# Fitting an antibody to a HotDog ACOT-type domain

The target is a HotDog ACOT-type domain-containing protein from Euryarchaeota. Its site is a largely hydrophobic stretch of β-sheet, bordered by loops and helices that carry several charged residues. The binder is an antibody Fv. Every structure and binding outcome here comes from computation rather than experiment.

Target sequence: MSIMDTSAGMAASKFAHREFVTISVDALKFRKPAYQGDLIRTTAKVVWTSPRTAGLHVTSCRMSRSKWEGEEICSGFFFMVAIDDSMKPISIPQFTPNTEEEKLFWNLAKTARDAMK

Starting design: VH: QVQLVQSGAEVKETGESLNISCKVSGNSFEIAILSWVRQMPGNGLEWMGRIIVIFDSINYRPSFQGHVTISADKSTSTAYLQWRSLKASDTAMYYCARPPRGGSVSGRGGGFLAIWGQGTMVTVSS VL: EIVMTQSPLTLPVTPGAPASISCRSSQSLLNILGKNLLDWYLQKPGQSPQLLIYLASNRASGVPDRFSGSGSGTDFTLKISRVEAEDVGVYYCMQSITTTDFGQGTRLEIK

In silico complex, binder last:
């Protein structure tokens, strides 16, 4: 669990080379339970941007000893804002979706962001 | 150091409108998630809703949806809680509260309601 | 909406004795990053609430080390190792994984 704590922040920082604060998390989708002793891999990917904000898709998978791919156990969207040392929002590089998969996730993230009401 | 300074106590009558405010000191207003919390006399704490300032994203507890309006003004670093028509049951202490930085999903953010205003007492008579 | 249930609702304690307050949620408070989104607040008489513990077990700045939080998922505990007179007030647990909910409160009293 603690190994997963920094995945979203690290992915955002690698993308934009900025300090980020998490503003919100879309409702978690738990597909399957995780148990103590499971080998868990968490991945985070920037899938959406606005001028000062990044949307990240975060996925946690249980990894199998048989090695095909991990079984997804939960996923969600994290929305983070880049800030300067004075905690003012600052501009970030923009992500442009090019593939059909990237456009799909861009739209899923935007829908999640707009529904945060 | 971030502070939340609320507007003063209000004495109103049923049916009147009211707008109470929460001013955020310092440069962190835009990344604020500002919640309003009600405490009726002799009762516990009740979260009413919150605004995510940078997204202009507002979420209400369903029981308050339509009865109150939450808003923010970035130019004055002030959040508002507004009633169009007060009820006697609106008599309560109202607090604004926020995290020390954006959200608090990681240890870096701290608690969700780490910083509290001093409260605004609203008394509504019939 | 997540139902947050505290016990006991009133807790009389002899000065210097330990105290323990339970909080149970109707759903898991564990997020995708492995954090329990459960805070503890104290409201002293006549004051605004103040944060004691965040993310189940982290003490807020300025909170004495006699306060500790523990638990995960749906079951959480706040402990005070030695109750002092200044600890009198109402203690609330609160979840923030969804729309936020407080427990009913636990009134700590000195016997």
């Amino acid at each position: 669990m603690s190994i997963m704590d920094t995945s979203a922040g690290m992915a955002a920082s690698k993308f934009a080379h900025r300090e980020f604060v998490t503003i919100s998390v879309d409702a978690l989708k738990f597909r399957k339970p995780a148990y103590q002793g499971d080998l868990i891999r968490t991945t985070a990917k920037v899938v959406w941007t606005s001028p000062r904000t990044a949307g990240l898709h975060v996925t946690s998978c249980r990894m199998s000893r048989s090695k095909w791919e991990g079984e997804e156990i939960c996923s969600g969207f994290f929305f983070m804002v880049a800030i300067d040392d004075s905690m003012k929002p600052i501009s970030i590089p923009q992500f442009t979706p090019n593939t059909e998969e990237e456009k799909l996730f861009w739209n899923l993230a935007k829908t999640a962001r707009d529904a945060m009401k | 150091q971030v502070q939340l300074v609320q507007s003063g106590a209000e004495v109103k009558e049923t049916g009147e409108s009211l707008n109470i405010s929460c001013k955020v000191s310092g440069n962190s207003f835009e990344i604020a998630i500002l919640s309003w919390v009600r405490q009726m006399p002799g009762n516990g704490l009740e979260w009413m809703g919150r605004i995510i300032v940078i997204f202009d994203s507002i979420n209400y507890r369903p029981s308050f949806q339509g009865h109150v309006t939450i808003s923010a003004d970035k130019s004055t670093s002030t959040a508002y809680l507004q009633w169009r028509s007060l009820k006697a049951s609106d008599t309560a202490m109202y607090y604004c509260a926020r995290p020390p930085r954006g959200g608090s999903v990681s240890g870096r953010g701290g608690g969700f309601l780490a910083i509290w205003g001093q409260g605004t007492m609203v008394t509504v008579s019939s | 909406e997540i139902v947050m249930t505290q016990s006991p609702l009133t807790l009389p304690v002899t000065p210097g004795a330990p105290a323990s307050i339970s909080c149970r949620s109707s759903q898991s408070l564990l997020n995708i990053l492995g954090k329990n989104l459960l805070d503890w607040y104290l409201q002293k008489p006549g004051q605004s609430p103040q944060l004691l513990i965040y993310l189940a077990s982290n003490r807020a700045s300025g909170v004495p080390d006699r306060f500790s939080g523990s638990g995960s998922g749906t079951d959480f505990t706040l402990k005070i190792s030695r109750v002092e007179a200044e600890d009198v007030g109402v203690y609330y647990c609160m979840q923030s994984i969804t729309t936020t909910d407080f427990g009913q409160g636990t009134r700590l009293e000195i016997k």

Residues are numbered sequentially along each chain, not by an antibody numbering scheme. Each mutant is made from the running best and compared with it.

## The heavy-chain loops and the sheet

Heavy-chain F55I + R101I with light-chain L33P produces looser predicted binding than the starting design. In CDR-H2, F55 lies against the target's I23, T53, F79, R113 and M116, whereas the smaller isoleucine keeps only R113. In CDR-H3, I101 cannot make the arginine's salt bridge to target E19. In CDR-L1, proline trades the target's M4 and F78 for C74. Any of these losses could contribute, and the starting design stays.

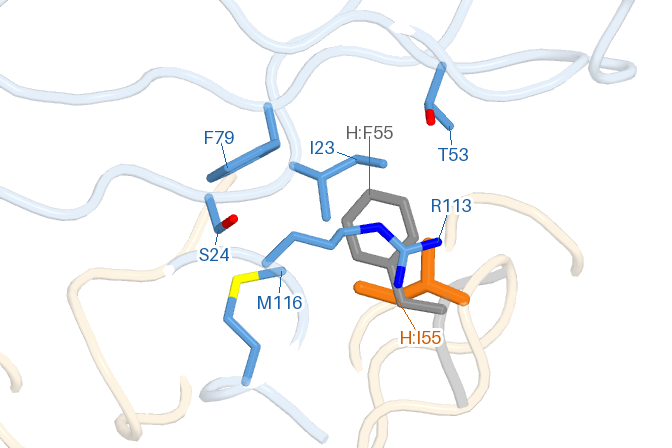
Heavy-chain F55I near target I23, T53, F79, R113 and M116, with the old side chain gray, the new one orange and target residues blue. Here and below, any dashes link polar atoms that lie close in one sampled model; some don't hold up in repeat predictions, and the text doesn't count them.

Upon heavy-chain I52F + R101P, the complex is predicted to form less readily. The phenylalanine in CDR-H2 firms up glancing contacts with the target's I23 and M116. Proline, however, gives up the salt bridge to target E19 and most of the contact with M87, and heavy-chain G103 loses its backbone hydrogen bond to target T22. A distorted CDR-H3 may outweigh the added packing. The pair is dropped.

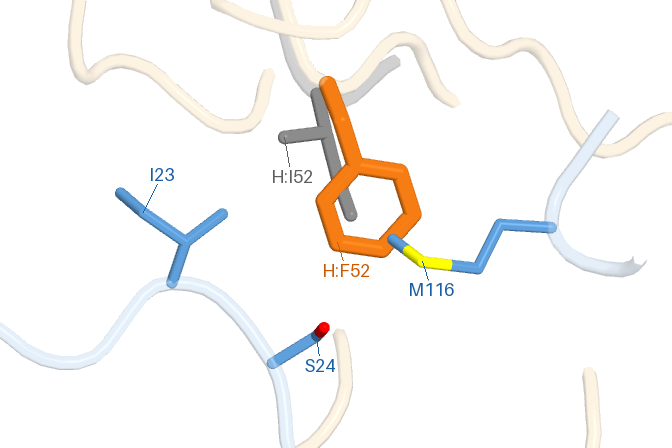
Heavy-chain I52F beside target I23, S24 and M116.

With heavy-chain I58F, the binder likely ranks alongside the running best. This CDR-H2 residue only grazes target K117, and the ring adds just a brush with M116. It probably sits too far out for extra bulk to matter, and is not kept.

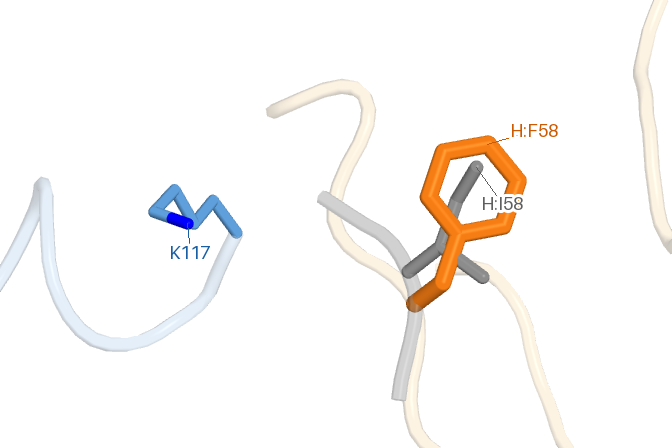
Heavy-chain I58F beside target K117.

Heavy-chain G102S gives looser predicted binding. Both residues make only faint contact with the strand around target T22, but heavy-chain I33 loses its hold on target I23. Glycine may permit a CDR-H3 shape that serine disfavors, and it stays.

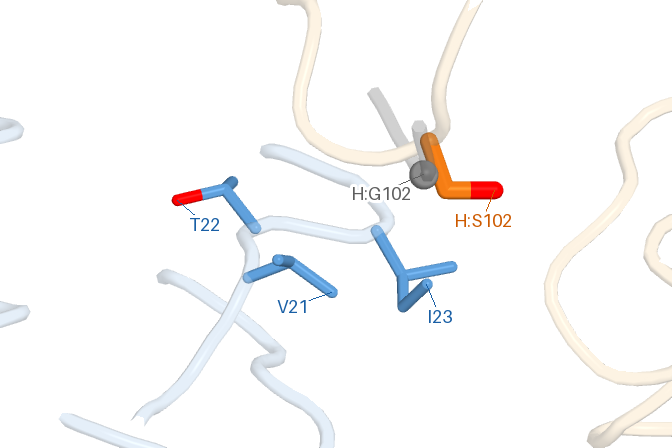
Heavy-chain G102S near target V21, T22 and I23.

Upon heavy-chain G103S + V105I with light-chain G34L, the modelled complex forms about as readily. In CDR-H3, position 103 loses its backbone hydrogen bond to target T22, while I105 gains one to I23 and rests against S24. Light-chain L34 reaches target A34. The gains and the loss appear to cancel, and the starting design remains the running best.

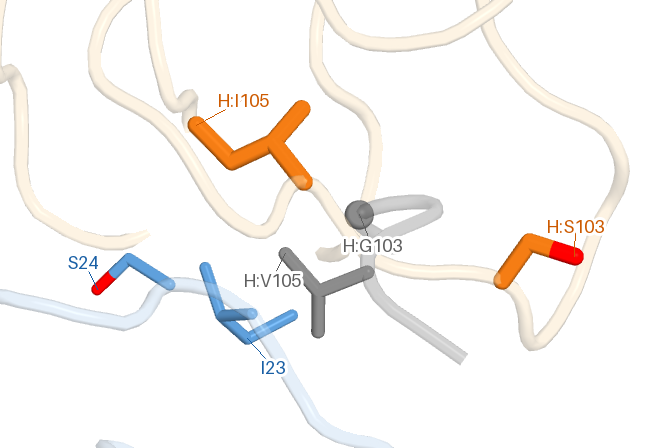
Heavy-chain V105I + G103S near target I23 and S24, with the old binder laid onto the new pose.

## The CDR-H2 pocket and the light-chain edge

With heavy-chain F55W and light-chain N31D + L33R, the binder likely ranks above the running best. Tryptophan keeps most of the phenylalanine's packing and adds a hydrogen bond to target T53, something a plain phenyl ring cannot offer. Light-chain R33 still lies along the target's M4 and F78, and its charged tip forms a salt bridge with D5. Light-chain D31 comes just within reach of target R31, to which the backbone of light-chain I32 now hydrogen-bonds. Adding polar bonds while retaining packing plausibly explains the gain, though no single mutation can claim it. All three are carried forward.

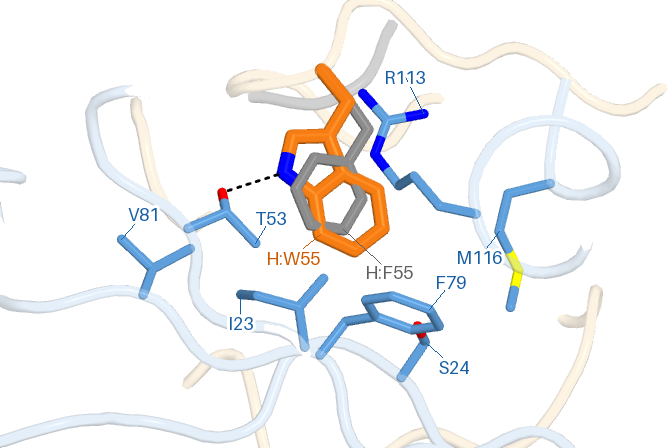
Heavy-chain F55W among target I23, T53, F79, V81, R113 and M116.

## CDR-H1 and the hydrophobic patch

Heavy-chain E30W + I31F produces roughly equivalent predicted binding. F31 extends beyond the target's V21 and P89 to I23, V81 and I83. W30 keeps the contact with target P89 but forfeits the salt bridge to R52. Wider packing seems to offset lost charge pairing, and neither mutation is kept.

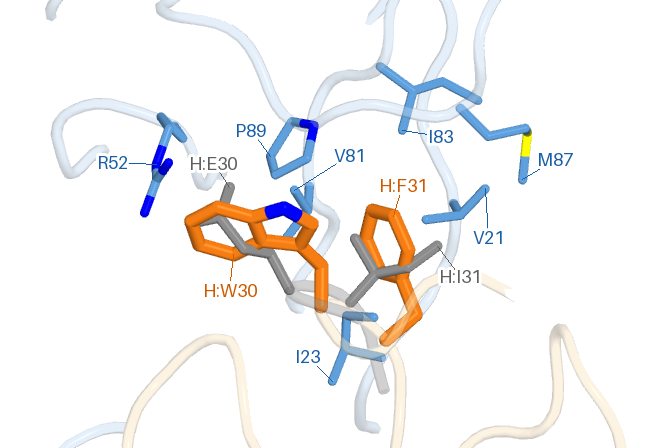
Heavy-chain E30W + I31F near target V21, I23, R52, V81, I83 and P89.

Upon heavy-chain I31V, the complex is expected to form less readily. Valine, shorter by one carbon, still meets target P89 but no longer reaches V21. Across the interface, light-chain I32 loses its hydrogen bond to target R31. The patch appears to need the reach of isoleucine, which stays.

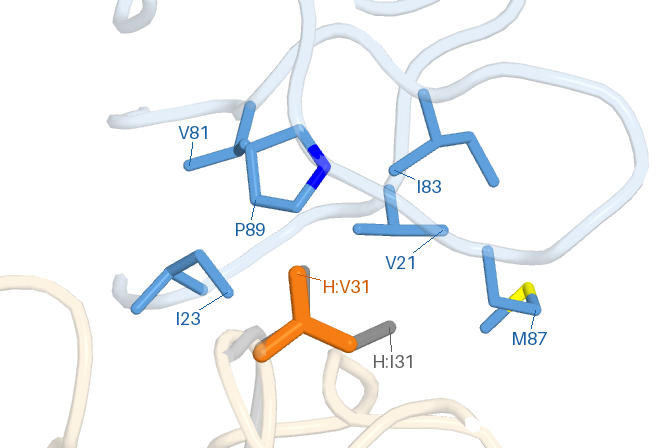
Heavy-chain I31V facing target V21, I23, V81, I83, M87 and P89.

## CDR-H3 and the flanking loops

With heavy-chain F112Y, the binder is predicted to rank above the running best. Neither residue makes lasting contact with the target, so the effect is probably indirect, through the shape of CDR-H3. Heavy-chain S104 settles against the target's T22 and I23, and heavy-chain V105 gains a backbone hydrogen bond to I23. Meanwhile, the backbone bond to target T22 and the salt bridges to E19 and D26 disappear. A close fit along the strand may be worth more than those charge pairs. Y112 is carried forward.

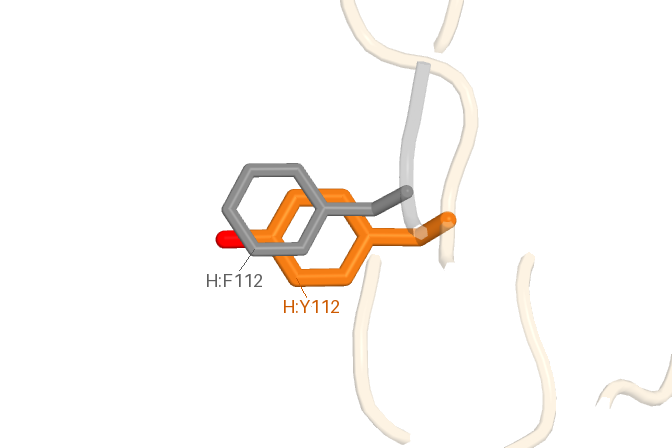
Heavy-chain F112Y, with no target residue close enough to be drawn.

Heavy-chain W55E + N59Q with light-chain I32V produces far looser predicted binding. E55 keeps the hydrogen bond to target T53 and pairs with R113, but loses the tryptophan's packing against F79, V81 and M116. Q59 remains marginal. Light-chain V32 touches target L28 in place of M4, V25, A27, C74 and G76, and the bond to target R31 is lost. The salt bridges to E19 and D26 return, yet charge pairing seems a poor substitute for so much packing. The mutant is dropped.

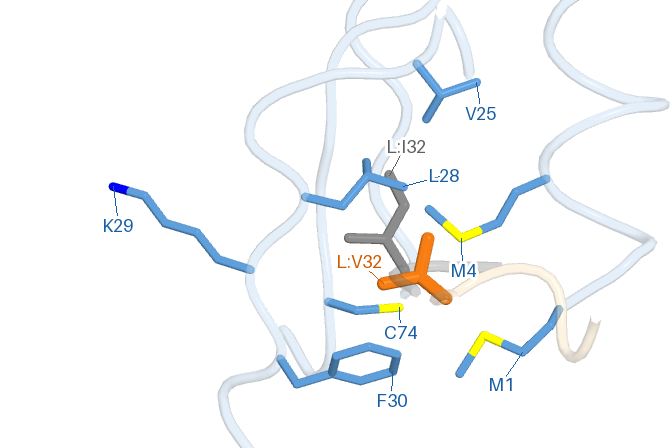
Light-chain I32V near target M4, V25, L28 and C74.

Upon heavy-chain W55F + S104I with light-chain R33L, the modelled complex forms far less readily. The two reversions remove the hydrogen bond to target T53 and the salt bridge to D5. I104 keeps contact with target T22 but not I23, and heavy-chain G107 loses its backbone bond to V25. This fits a role for W55 and R33, although the isoleucine could also be disturbing CDR-H3. The running best is unchanged.

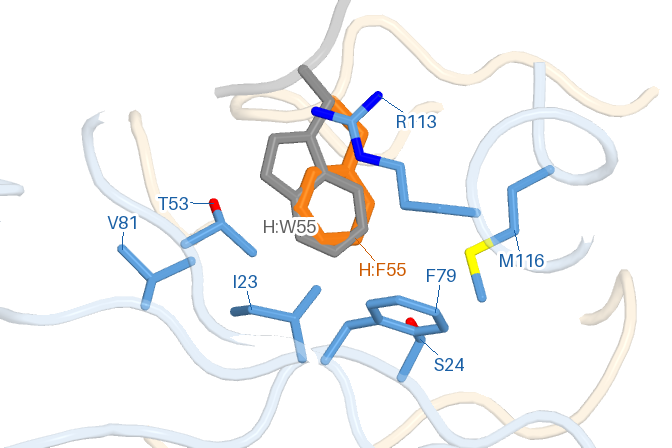
Heavy-chain W55F among target I23, T53, F79, V81, R113 and M116.

With heavy-chain I52S and light-chain I32E, the binder likely ranks far below the running best. The mutant has no reliably predicted placement, so its contacts cannot be read. Before mutation, heavy-chain I52 rests on target I23, and light-chain I32 covers the patch around target M4, V25 and A27. Polar side chains presumably suit these nonpolar surfaces poorly, and both isoleucines stay.

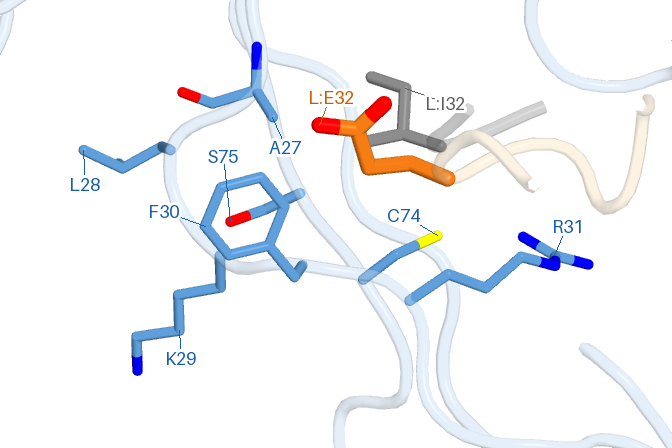
Light-chain I32E near target A27, K29, R31 and C74, with the mutant laid onto the earlier design's pose.

Heavy-chain S28G + S106Y produces tighter predicted binding. In CDR-H3, tyrosine lies against target V25, which serine only skims. In CDR-H1, G28 edges up to the target's S86 and M87, and heavy-chain I31 gains contact with I83. Better coverage of nonpolar surface in both places may explain the result. Both mutations are carried forward.

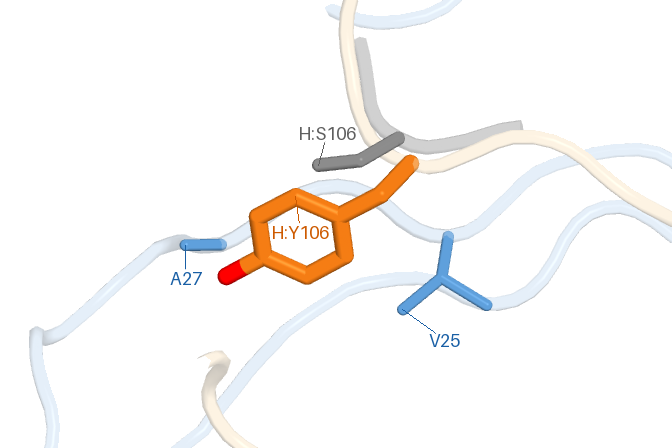
Heavy-chain S106Y beside target V25 and A27.

Upon heavy-chain I31F + Y106W, the complex is predicted to form far less readily. I31 meets the target's I23, I83, M87 and P89, and Y106 covers V25, but the mutant's position is too uncertain to show what replaces these contacts. Crowding by the larger rings is possible. F31 is tolerated alongside E30W in an earlier background, so suspicion falls on W106 or the combination. Neither is kept.

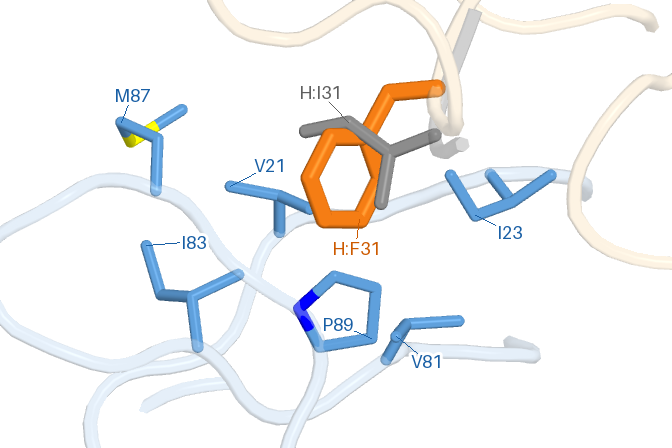
Heavy-chain I31F facing target V21, I23, V81, I83, M87 and P89.

## What this target wants

The overall best carries heavy-chain S28G + F55W + S106Y + F112Y and light-chain N31D + L33R. It ranks far above the starting design in predicted binding, and its interface is modelled with confidence.

Final design: VH: QVQLVQSGAEVKETGESLNISCKVSGNGFEIAILSWVRQMPGNGLEWMGRIIVIWDSINYRPSFQGHVTISADKSTSTAYLQWRSLKASDTAMYYCARPPRGGSVYGRGGGYLAIWGQGTMVTVSS VL: EIVMTQSPLTLPVTPGAPASISCRSSQSLLDIRGKNLLDWYLQKPGQSPQLLIYLASNRASGVPDRFSGSGSGTDFTLKISRVEAEDVGVYYCMQSITTTDFGQGTRLEIK

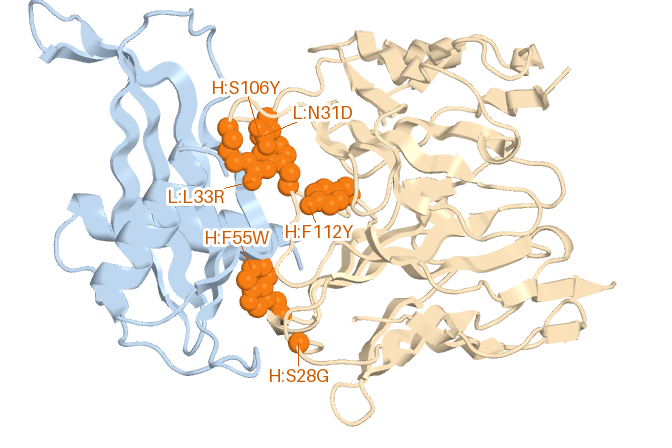
The whole final complex, with the target pale blue, the binder pale orange and side chains that differ from the start as orange spheres.

The predictions favor hydrophobic packing supplemented by well-placed polar bonds. Heavy-chain position 55 suits tryptophan, which spans the target's I23, F79, V81 and M116 while hydrogen-bonding to T53. Isoleucines at heavy-chain 31 and 52 and light-chain 32 cover the surrounding nonpolar patches. At the rim, light-chain R33 pairs with target D5, and heavy-chain E30 with target R52. In CDR-H3, the favored arrangement has the V105 and G107 backbones bonded to the target strand at I23 and V25, with glycine at 102, tyrosine at 106 over V25, and tyrosine at 112 away from the target.

The predictions disfavor shortening the hydrophobic anchors or making them polar, even in exchange for a salt bridge, and they do not reward bulk for its own sake. Most of these preferences rest on combined mutations; only those at heavy-chain 31, 102 and 112 are supported by single changes.